Designing a minibinder for a predicted nucleotidyltransferase

The target is a predicted nucleotidyltransferase from Eubacteriales, or possibly one domain of it.

Target sequence: MKIDESISFLEGTTKTFIAEKIQYLISRIPDLEYIILFGSYARTEQTIKSDIDLMAITSCIPDRLLRGDLCSEFDEENIDLVFYDIETFRNSECLLVSQVKKEGIVLWKKK

Starting binder sequence: NRERIYRPGESEYLYRKRERRERRREYEENGPEALAALRQALRNTSDPRERLFIIRRIRQVLRVMAAA

In silico complex, binder last:
């Protein structure tokens, strides 16, 4: 799936910003399988103050230090970054995963 | 950094969203004071990872103050 097509509804600088963050995550996370946009941006309900919500789904969860560093770095850019391994995501019934399965937009998928 | 204080039933994801929103509001309302506190914290911190965290917060408050 092409990133630009899945987020064509977003303003151009926002699209460029998200695309850059996706490429950055790909470079930093060796076991990355999916990156999913969710929350207000996925529902097209975002405001100028809204955080961008991203879920990184991996075959093997990155170690705690890498996750912490990425989360802290993305927090500076007002991005909520959430990690799930693929099996937990598939099998979970929690509210967050249910929300993402319902409204999420897959921005990137490993070939 | 600060010990996390969760509200009853609050998930990690929702805690982080609330904490960032509250922090942004503080920076908008009390930027100079927040910046001074962060600079003092940086002077008192030697661990490289903690220093990086504080530096990221200093960047945030400066960005918010510049937008005001």

Every structure and outcome here is computed, and none comes from an experiment.

1. The first mutant changes the binder's tyrosine 13 to asparagine, arginine 23 to leucine and arginine 56 to histidine. In helix 1, Tyr13 rests on the target's Phe38, Asp53, Asp80, Val82 and Leu96, hydrogen bonding to Asp53, while Arg23 pairs with Asp75. In helix 3, Arg56 forms a salt bridge with the target's Asp69 and lies along Ser72, Glu73 and Glu76. Predicted affinity is far lower. No reliable binding arrangement emerges, plausibly because hydrophobic packing and favorable charges go together.

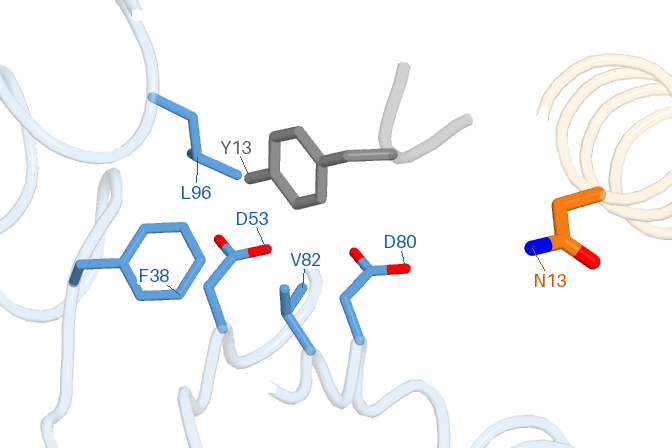
Tyrosine 13 to asparagine, overlaid on the parent's pose near target Phe38, Asp53 and Val82, with the old side chain gray, the new one orange and target residues blue. These views use one predicted model apiece and draw its polar contacts as dashes; the text goes by what most predictions agree on, which may be fewer bonds.

2. Helix 3 takes leucine 52 to tyrosine, arginine 56 to aspartate and arginine 59 to leucine. Leu52 grazes the target's Asp69, Arg56 pairs with it, and Arg59 pairs with Glu76. The replacements are predicted to destabilize the complex severely. The binder's placement becomes uncertain, and repulsion between its new aspartate and this acidic target helix may contribute.

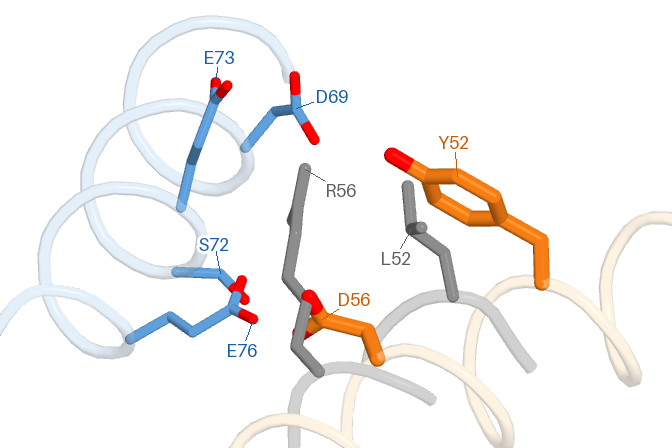
Arginine 56 to aspartate and leucine 52 to tyrosine, overlaid on the parent's pose near target Asp69 and Glu73.

3. Next come glutamate 12 to aspartate, tyrosine 13 to leucine and valine 61 to alanine. Only Tyr13 steadily touches the target, at the patch around Phe38. Predicted affinity is higher, and this mutant becomes the parent sequence. Leu13 keeps the packing against Phe38, Asp80, Val82 and Leu96 but leaves Asp53, and the binder's Glu19 no longer sits near the target's like-charged Asp75. Leucine may suit the largely nonpolar patch better, though the other replacements could contribute.

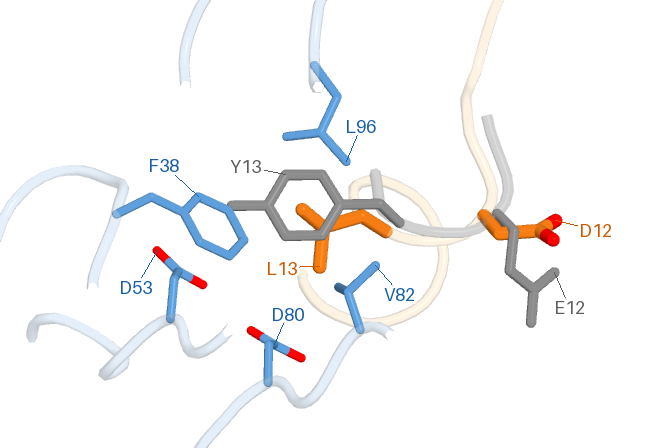
Tyrosine 13 to leucine and glutamate 12 to aspartate, with target Phe38, Val82 and Leu96.

4. This mutant combines arginine 16 to proline, lysine 17 to arginine and arginine 49 to lysine. Arg16 hydrogen bonds to the backbone of the target's Leu81, Lys17 pairs with Asp51, Asp53 and Asp80, and Arg49, in helix 3, leans on Leu65. Predicted affinity falls steeply, leaving no dependable model of the complex. Proline is a natural suspect, since it cannot make that hydrogen bond and tends to break helices.

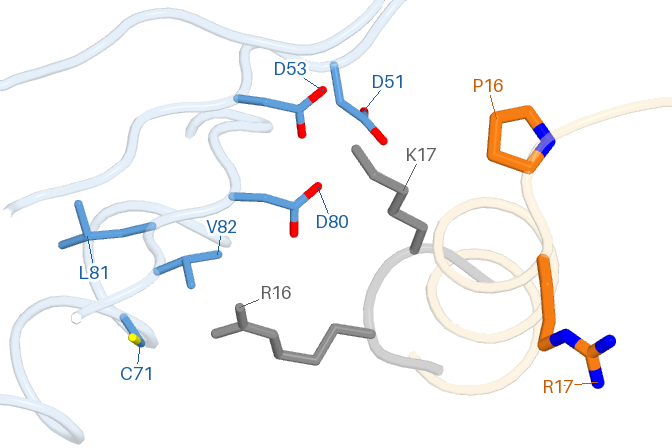
Lysine 17 to arginine and arginine 16 to proline, overlaid on the parent's pose near target Asp53, Asp80 and Leu81.

5. The replacements are leucine 13 to tyrosine, phenylalanine 53 to tyrosine and arginine 56 to histidine. Leu13 covers the target's nonpolar patch, the binder's Phe53 brushes Ser72, and Arg56 pairs with Asp69. Predicted affinity is lower. Tyr13 regains its hydrogen bond to the target's Asp53, and the binder's Tyr53 bonds to Gly68 and Asp69. His56 cedes the Asp69 salt bridge to Arg49, however, and Arg59 loses its own with Glu76. Extra hydrogen bonds apparently fail to make up the difference.

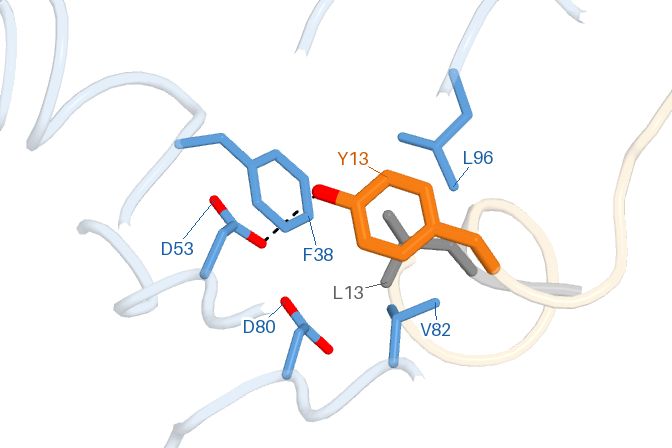
Leucine 13 to tyrosine beside target Phe38, Asp53 and Leu96.

6. Here the binder takes arginine 20 to histidine, arginine 24 to asparagine and arginine 56 to asparagine. Arg20, in helix 1, pairs with the target's Asp51, Asp75 and Asp80, Arg24 hydrogen bonds to Asn78, and Arg56 pairs with Asp69. The complex is predicted to be much less stable. It has no well-defined geometry, probably because shorter, mostly neutral side chains cannot satisfy so acidic a surface.

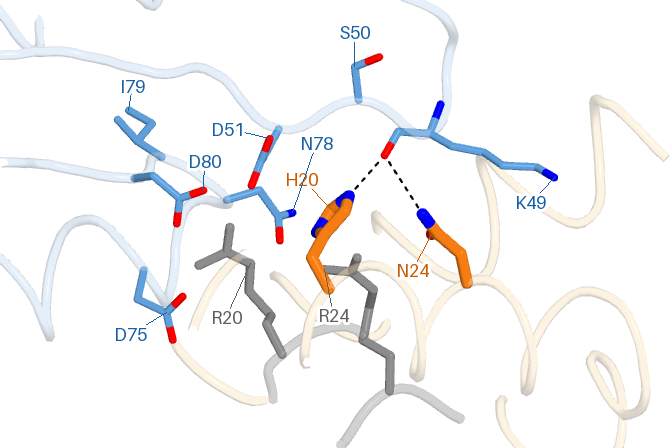
Arginine 20 to histidine and arginine 24 to asparagine near target Asp51, Asp75 and Asn78.

7. Glutamate 19 to aspartate and glutamate 26 to glutamine accompany glutamine 60 to tyrosine. Neither glutamate holds a steady contact, and Gln60, in helix 3, only skims the target's Asp75 and Glu76. The combination is predicted to stabilize the complex and becomes the parent sequence. Tyr60 lies against Glu76 and Asn78 and hydrogen bonds to Asn78, so its ring may fill space that glutamine left open. The binder's Tyr6 and Pro8 also gain contacts around the target's Phe83 and Tyr84, while Lys17 lets go of Asp51.

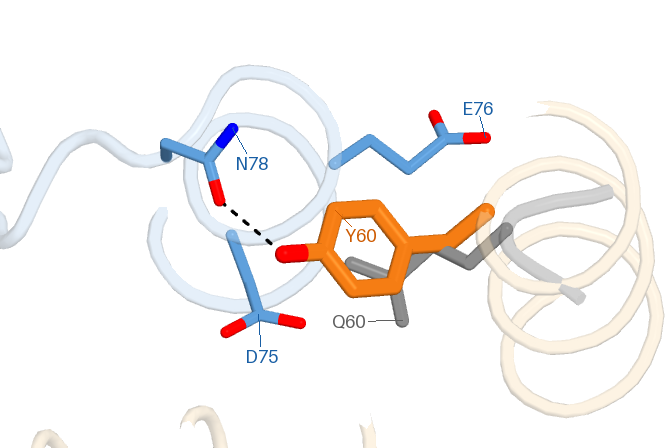
Glutamine 60 to tyrosine beside target Asp75, Glu76 and Asn78.

8. This mutant carries proline 8 to lysine, arginine 16 to tyrosine and arginine 20 to lysine. Pro8, in a loop, touches the target's Val82 and Tyr84, Arg16 bonds to the Leu81 backbone, and Arg20 sits among the target's aspartates. Predicted affinity is much lower, and the binder finds no convincing position. Lysine keeps the charge at position 20 but may not span several carboxylates as arginine's broad tip can, and the other replacements also disturb contact sites.

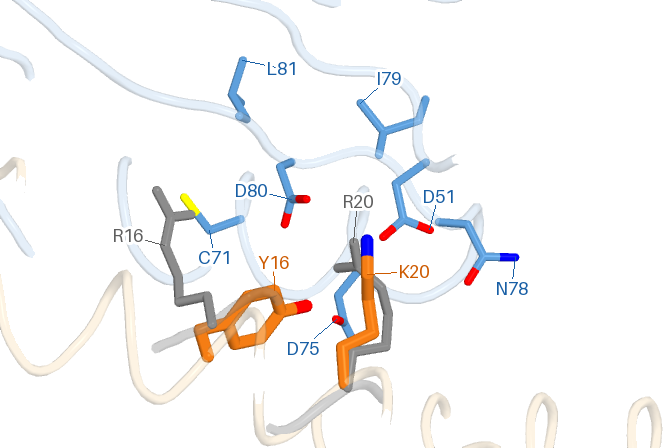
Arginine 20 to lysine and arginine 16 to tyrosine, overlaid on the parent's pose near target Asp51, Asp75 and Leu81.

9. Now the changes are glutamate 3 to arginine, arginine 56 to histidine and tyrosine 60 to glutamine. Glu3 is in a loop without steady contacts, Arg56 grips the target's Asp69 and Ser72, and Tyr60 meets Glu76 and Asn78. They are predicted to destabilize the complex greatly. His56 bonds to Glu76 but leaves Asp69, which Arg49 picks up, and Gln60 trades Asn78 for the Asp75 backbone. Both smaller residues probably loosen the hold of helix 3.

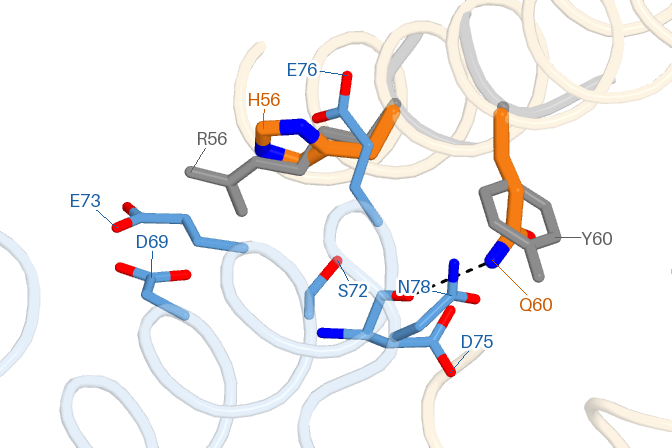
Arginine 56 to histidine and tyrosine 60 to glutamine near target Asp69, Glu76 and Asn78.

10. Glutamate 3 to arginine and tyrosine 60 to glutamine now come with leucine 13 to tyrosine. In the parent sequence, Glu3 has no steady partner, Tyr60 bonds to the target's Asn78 and Leu13 rests on Phe38, Asp80 and Val82. Predicted affinity drops. Tyr13 reaches Asp53 and Leu96, but Gln60 keeps just a bond to the Asp75 backbone, and the Tyr6 and Pro8 contacts recede. The drop is smaller than in mutant 9, suggesting that histidine at 56 costs more than tyrosine at 13 in this setting.

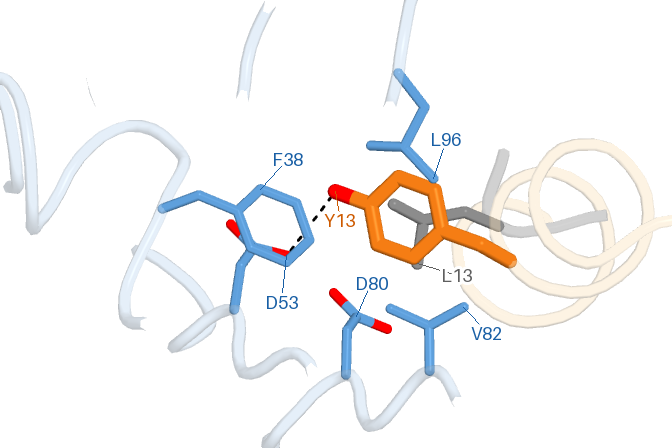
Leucine 13 to tyrosine with target Phe38, Asp53 and Val82.

11. This mutant has arginine 2 to phenylalanine and threonine 45 to serine, both in loops, plus leucine 14 to glutamine in helix 1. None of the old residues steadily touches the target. Predicted affinity rises, making this the parent sequence. The new residues make no lasting contacts either, and Tyr6 and Pro8 lose those gained in mutant 7. The contacts do not explain the improvement.

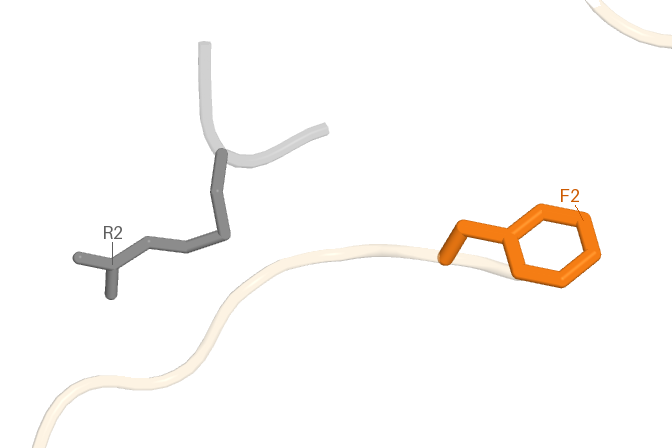
Arginine 2 to phenylalanine, with the old binder overlaid on the new pose and no target residue close enough to draw.

12. Leucine 13 to lysine joins arginine 49 to serine and arginine 59 to isoleucine. Leu13 covers the target's Phe38, Val82 and Leu96, Arg49 touches Leu65, and Arg59 pairs with Glu76. A large loss of affinity is predicted, with no trustworthy placement of the binder. Putting a charge on the nonpolar patch while removing a salt bridge is a likely cause.

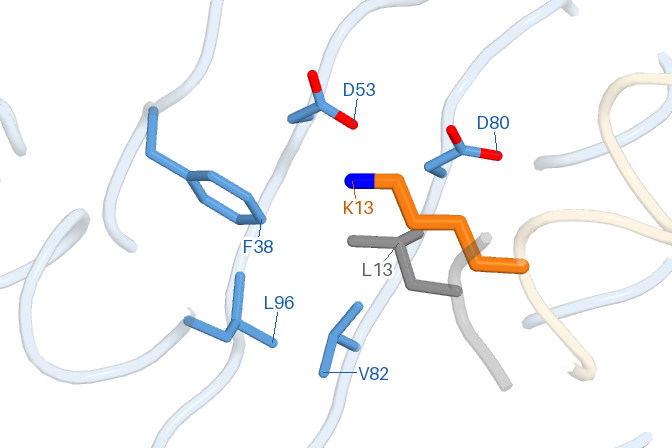
Leucine 13 to lysine near target Phe38, Val82 and Leu96.

13. The next set is leucine 13 to arginine, arginine 39 to leucine and phenylalanine 53 to glutamate. Leu13 sits on the same patch, Arg39 in helix 2 has no steady target contact, and Phe53 lightly meets the target's Ser72. Predicted affinity is far lower, and the modelled arrangement is unreliable. Arginine may suit the patch poorly despite the nearby aspartates, and the binder's new glutamate would face an acidic helix.

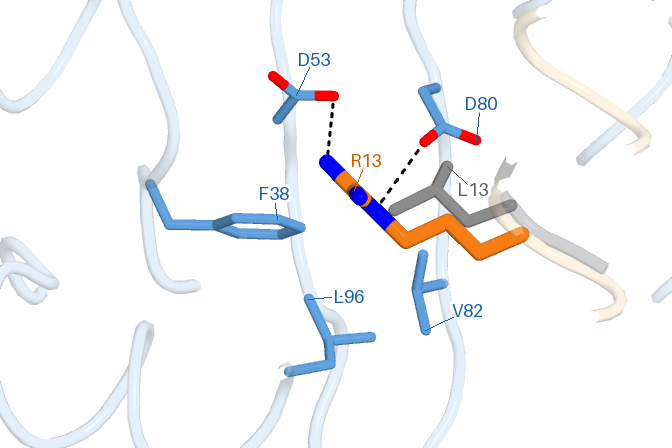
Leucine 13 to arginine near target Phe38, Asp53 and Asp80.

14. Here leucine 13 to tyrosine comes with alanine 34 to valine, in helix 2, and serine 45 to threonine. Only Leu13 is in steady contact, on the target's nonpolar patch. The mutant is predicted to destabilize the complex sharply. Tyr13 again bonds to Asp53 and Arg20 gains packing on Asp75, while Arg56 loses its bond to the Asp69 backbone. These small shifts hardly explain so large a fall. Still, every return to tyrosine has fared worse, which hints that leucine fits better.

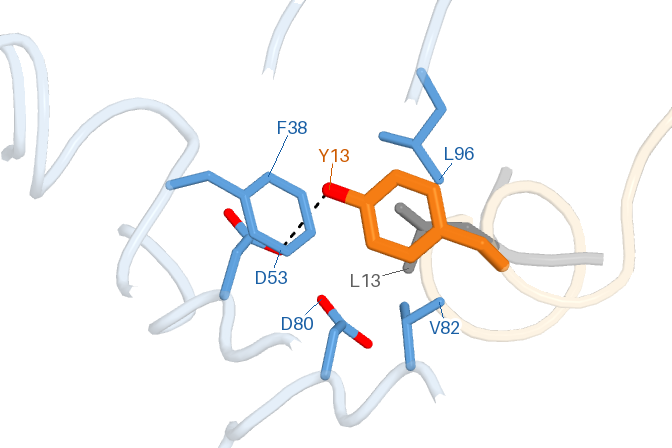
Leucine 13 to tyrosine among target Phe38, Asp53, Val82 and Leu96.

15. The binder takes arginine 24 to aspartate, arginine 59 to tyrosine and arginine 63 to asparagine. Arg24 engages the target's Asp51 and Asn78, Arg59 pairs with Glu76, and Arg63, in helix 3, bonds to the Glu76 backbone. Predicted affinity plunges. No clear binding mode remains, likely because positive charge is stripped away and the new aspartate would repel Asp51.

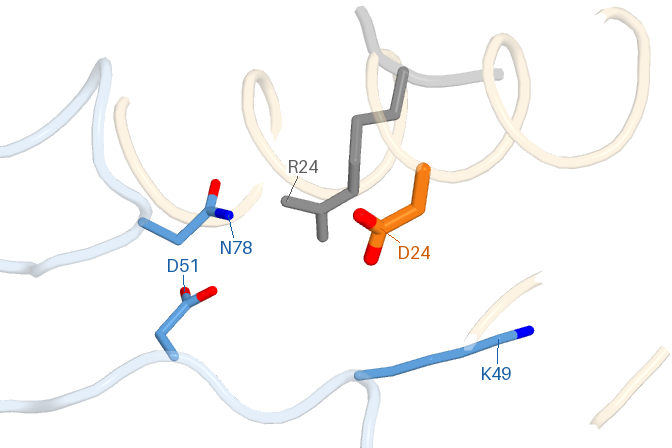
Arginine 24 to aspartate near target Lys49, Asp51 and Asn78.

16. This mutant combines leucine 13 to aspartate, phenylalanine 53 to leucine and arginine 56 to glutamate. Leu13 packs around the target's Phe38, Phe53 grazes Ser72, and Arg56 stretches from Asp69 to Glu76. The prediction is a far less stable complex, whose geometry is unresolved. Both new carboxylates would lie near target acids, and the one at 13 also gives up hydrophobic packing.

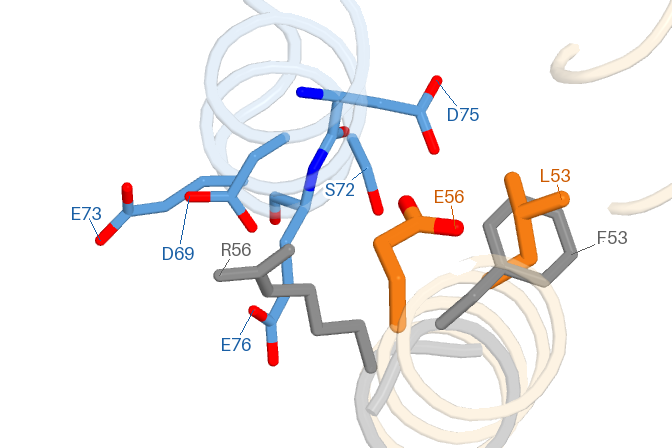
Arginine 56 to glutamate and phenylalanine 53 to leucine, overlaid on the parent's pose near target Asp69, Ser72 and Glu73.

17. The replacements are lysine 17 to arginine, arginine 20 to lysine and leucine 52 to glycine. Lys17 pairs with the target's Asp53 and Asp80, Arg20 with Asp51, Asp75 and Asp80, and Leu52 just reaches Asp69. Predicted affinity is much lower, and the binder cannot be placed with confidence. Net charge is unchanged, so side-chain shape may matter, though glycine could also weaken helix 3.

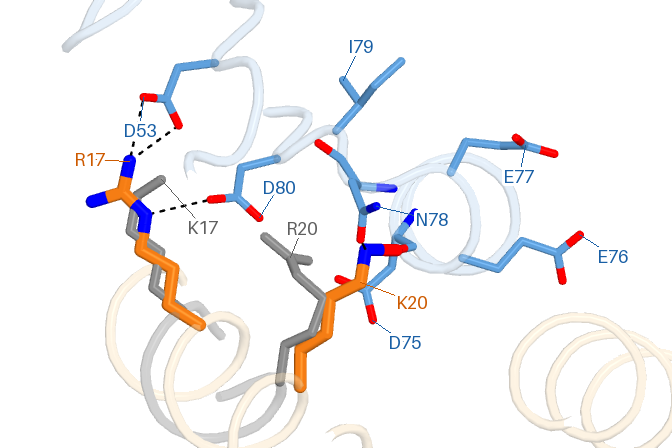
Arginine 20 to lysine and lysine 17 to arginine near target Asp53, Asp75 and Asp80.

18. This mutant has arginine 20 to isoleucine, arginine 49 to asparagine and arginine 56 to alanine. Arg20 links the target's aspartates, Arg49 rests on Leu65, and Arg56 holds Asp69 and Ser72. The changes are predicted to destabilize the complex heavily. No credible arrangement is found, presumably because isoleucine and alanine offer neither salt bridges nor side-chain hydrogen bonds.

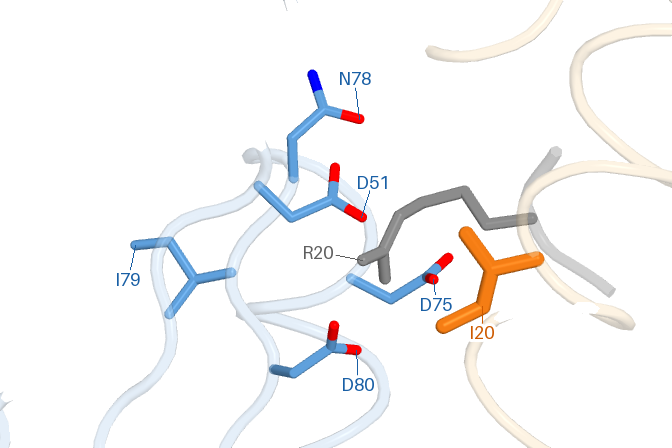
Arginine 20 to isoleucine, overlaid on the parent's pose near target Asp51, Asp75 and Asp80.

The best design overall is mutant 11, which also carries the replacements from mutants 3 and 7. Its predicted affinity is far higher than the starting binder's, and its interface is modelled with confidence.

Final binder sequence: NFERIYRPGESDLQYRKRDRRERRRQYEENGPEALAALRQALRNSSDPRERLFIIRRIRYALRVMAAA

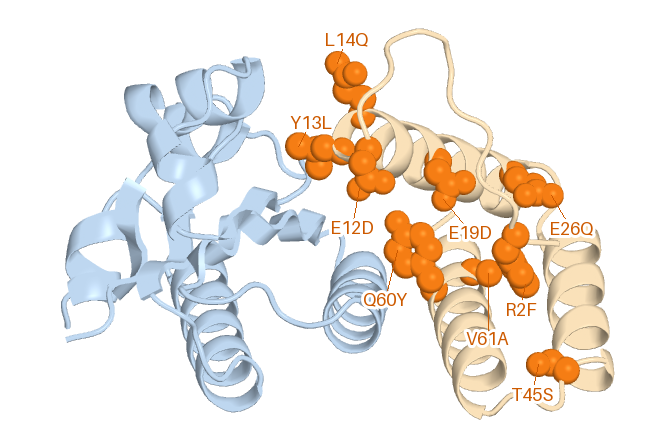
The whole final complex, with the target pale blue, the binder pale orange and side chains that differ from the start as orange spheres.

The predictions favor a positively charged binder face with a compact hydrophobic anchor, although replacements always came in groups, so each position's role is inferred. In helix 1, they favor leucine at 13 against the target's Phe38, Val82 and Leu96. Nearby, the binder's Lys17, Arg20, Arg23 and Arg24 meet the acidic cluster of Asp51, Asp53, Asp75 and Asp80, and Arg16 bonds to the Leu81 backbone.

In helix 3, they favor arginine at 56 along the target's Asp69, Ser72 and Glu73, arginines at 59 and 63 beside Glu76, and tyrosine at 60 against Glu76 and Asn78. Arg49 adds packing on Leu65.

The predictions argue against polar or charged residues at 13, acids facing the target's acids, and proline or glycine within the binding helices. Every mutant that replaces Arg20 or Arg56 is predicted to bind more weakly, even when lysine preserves the charge at 20.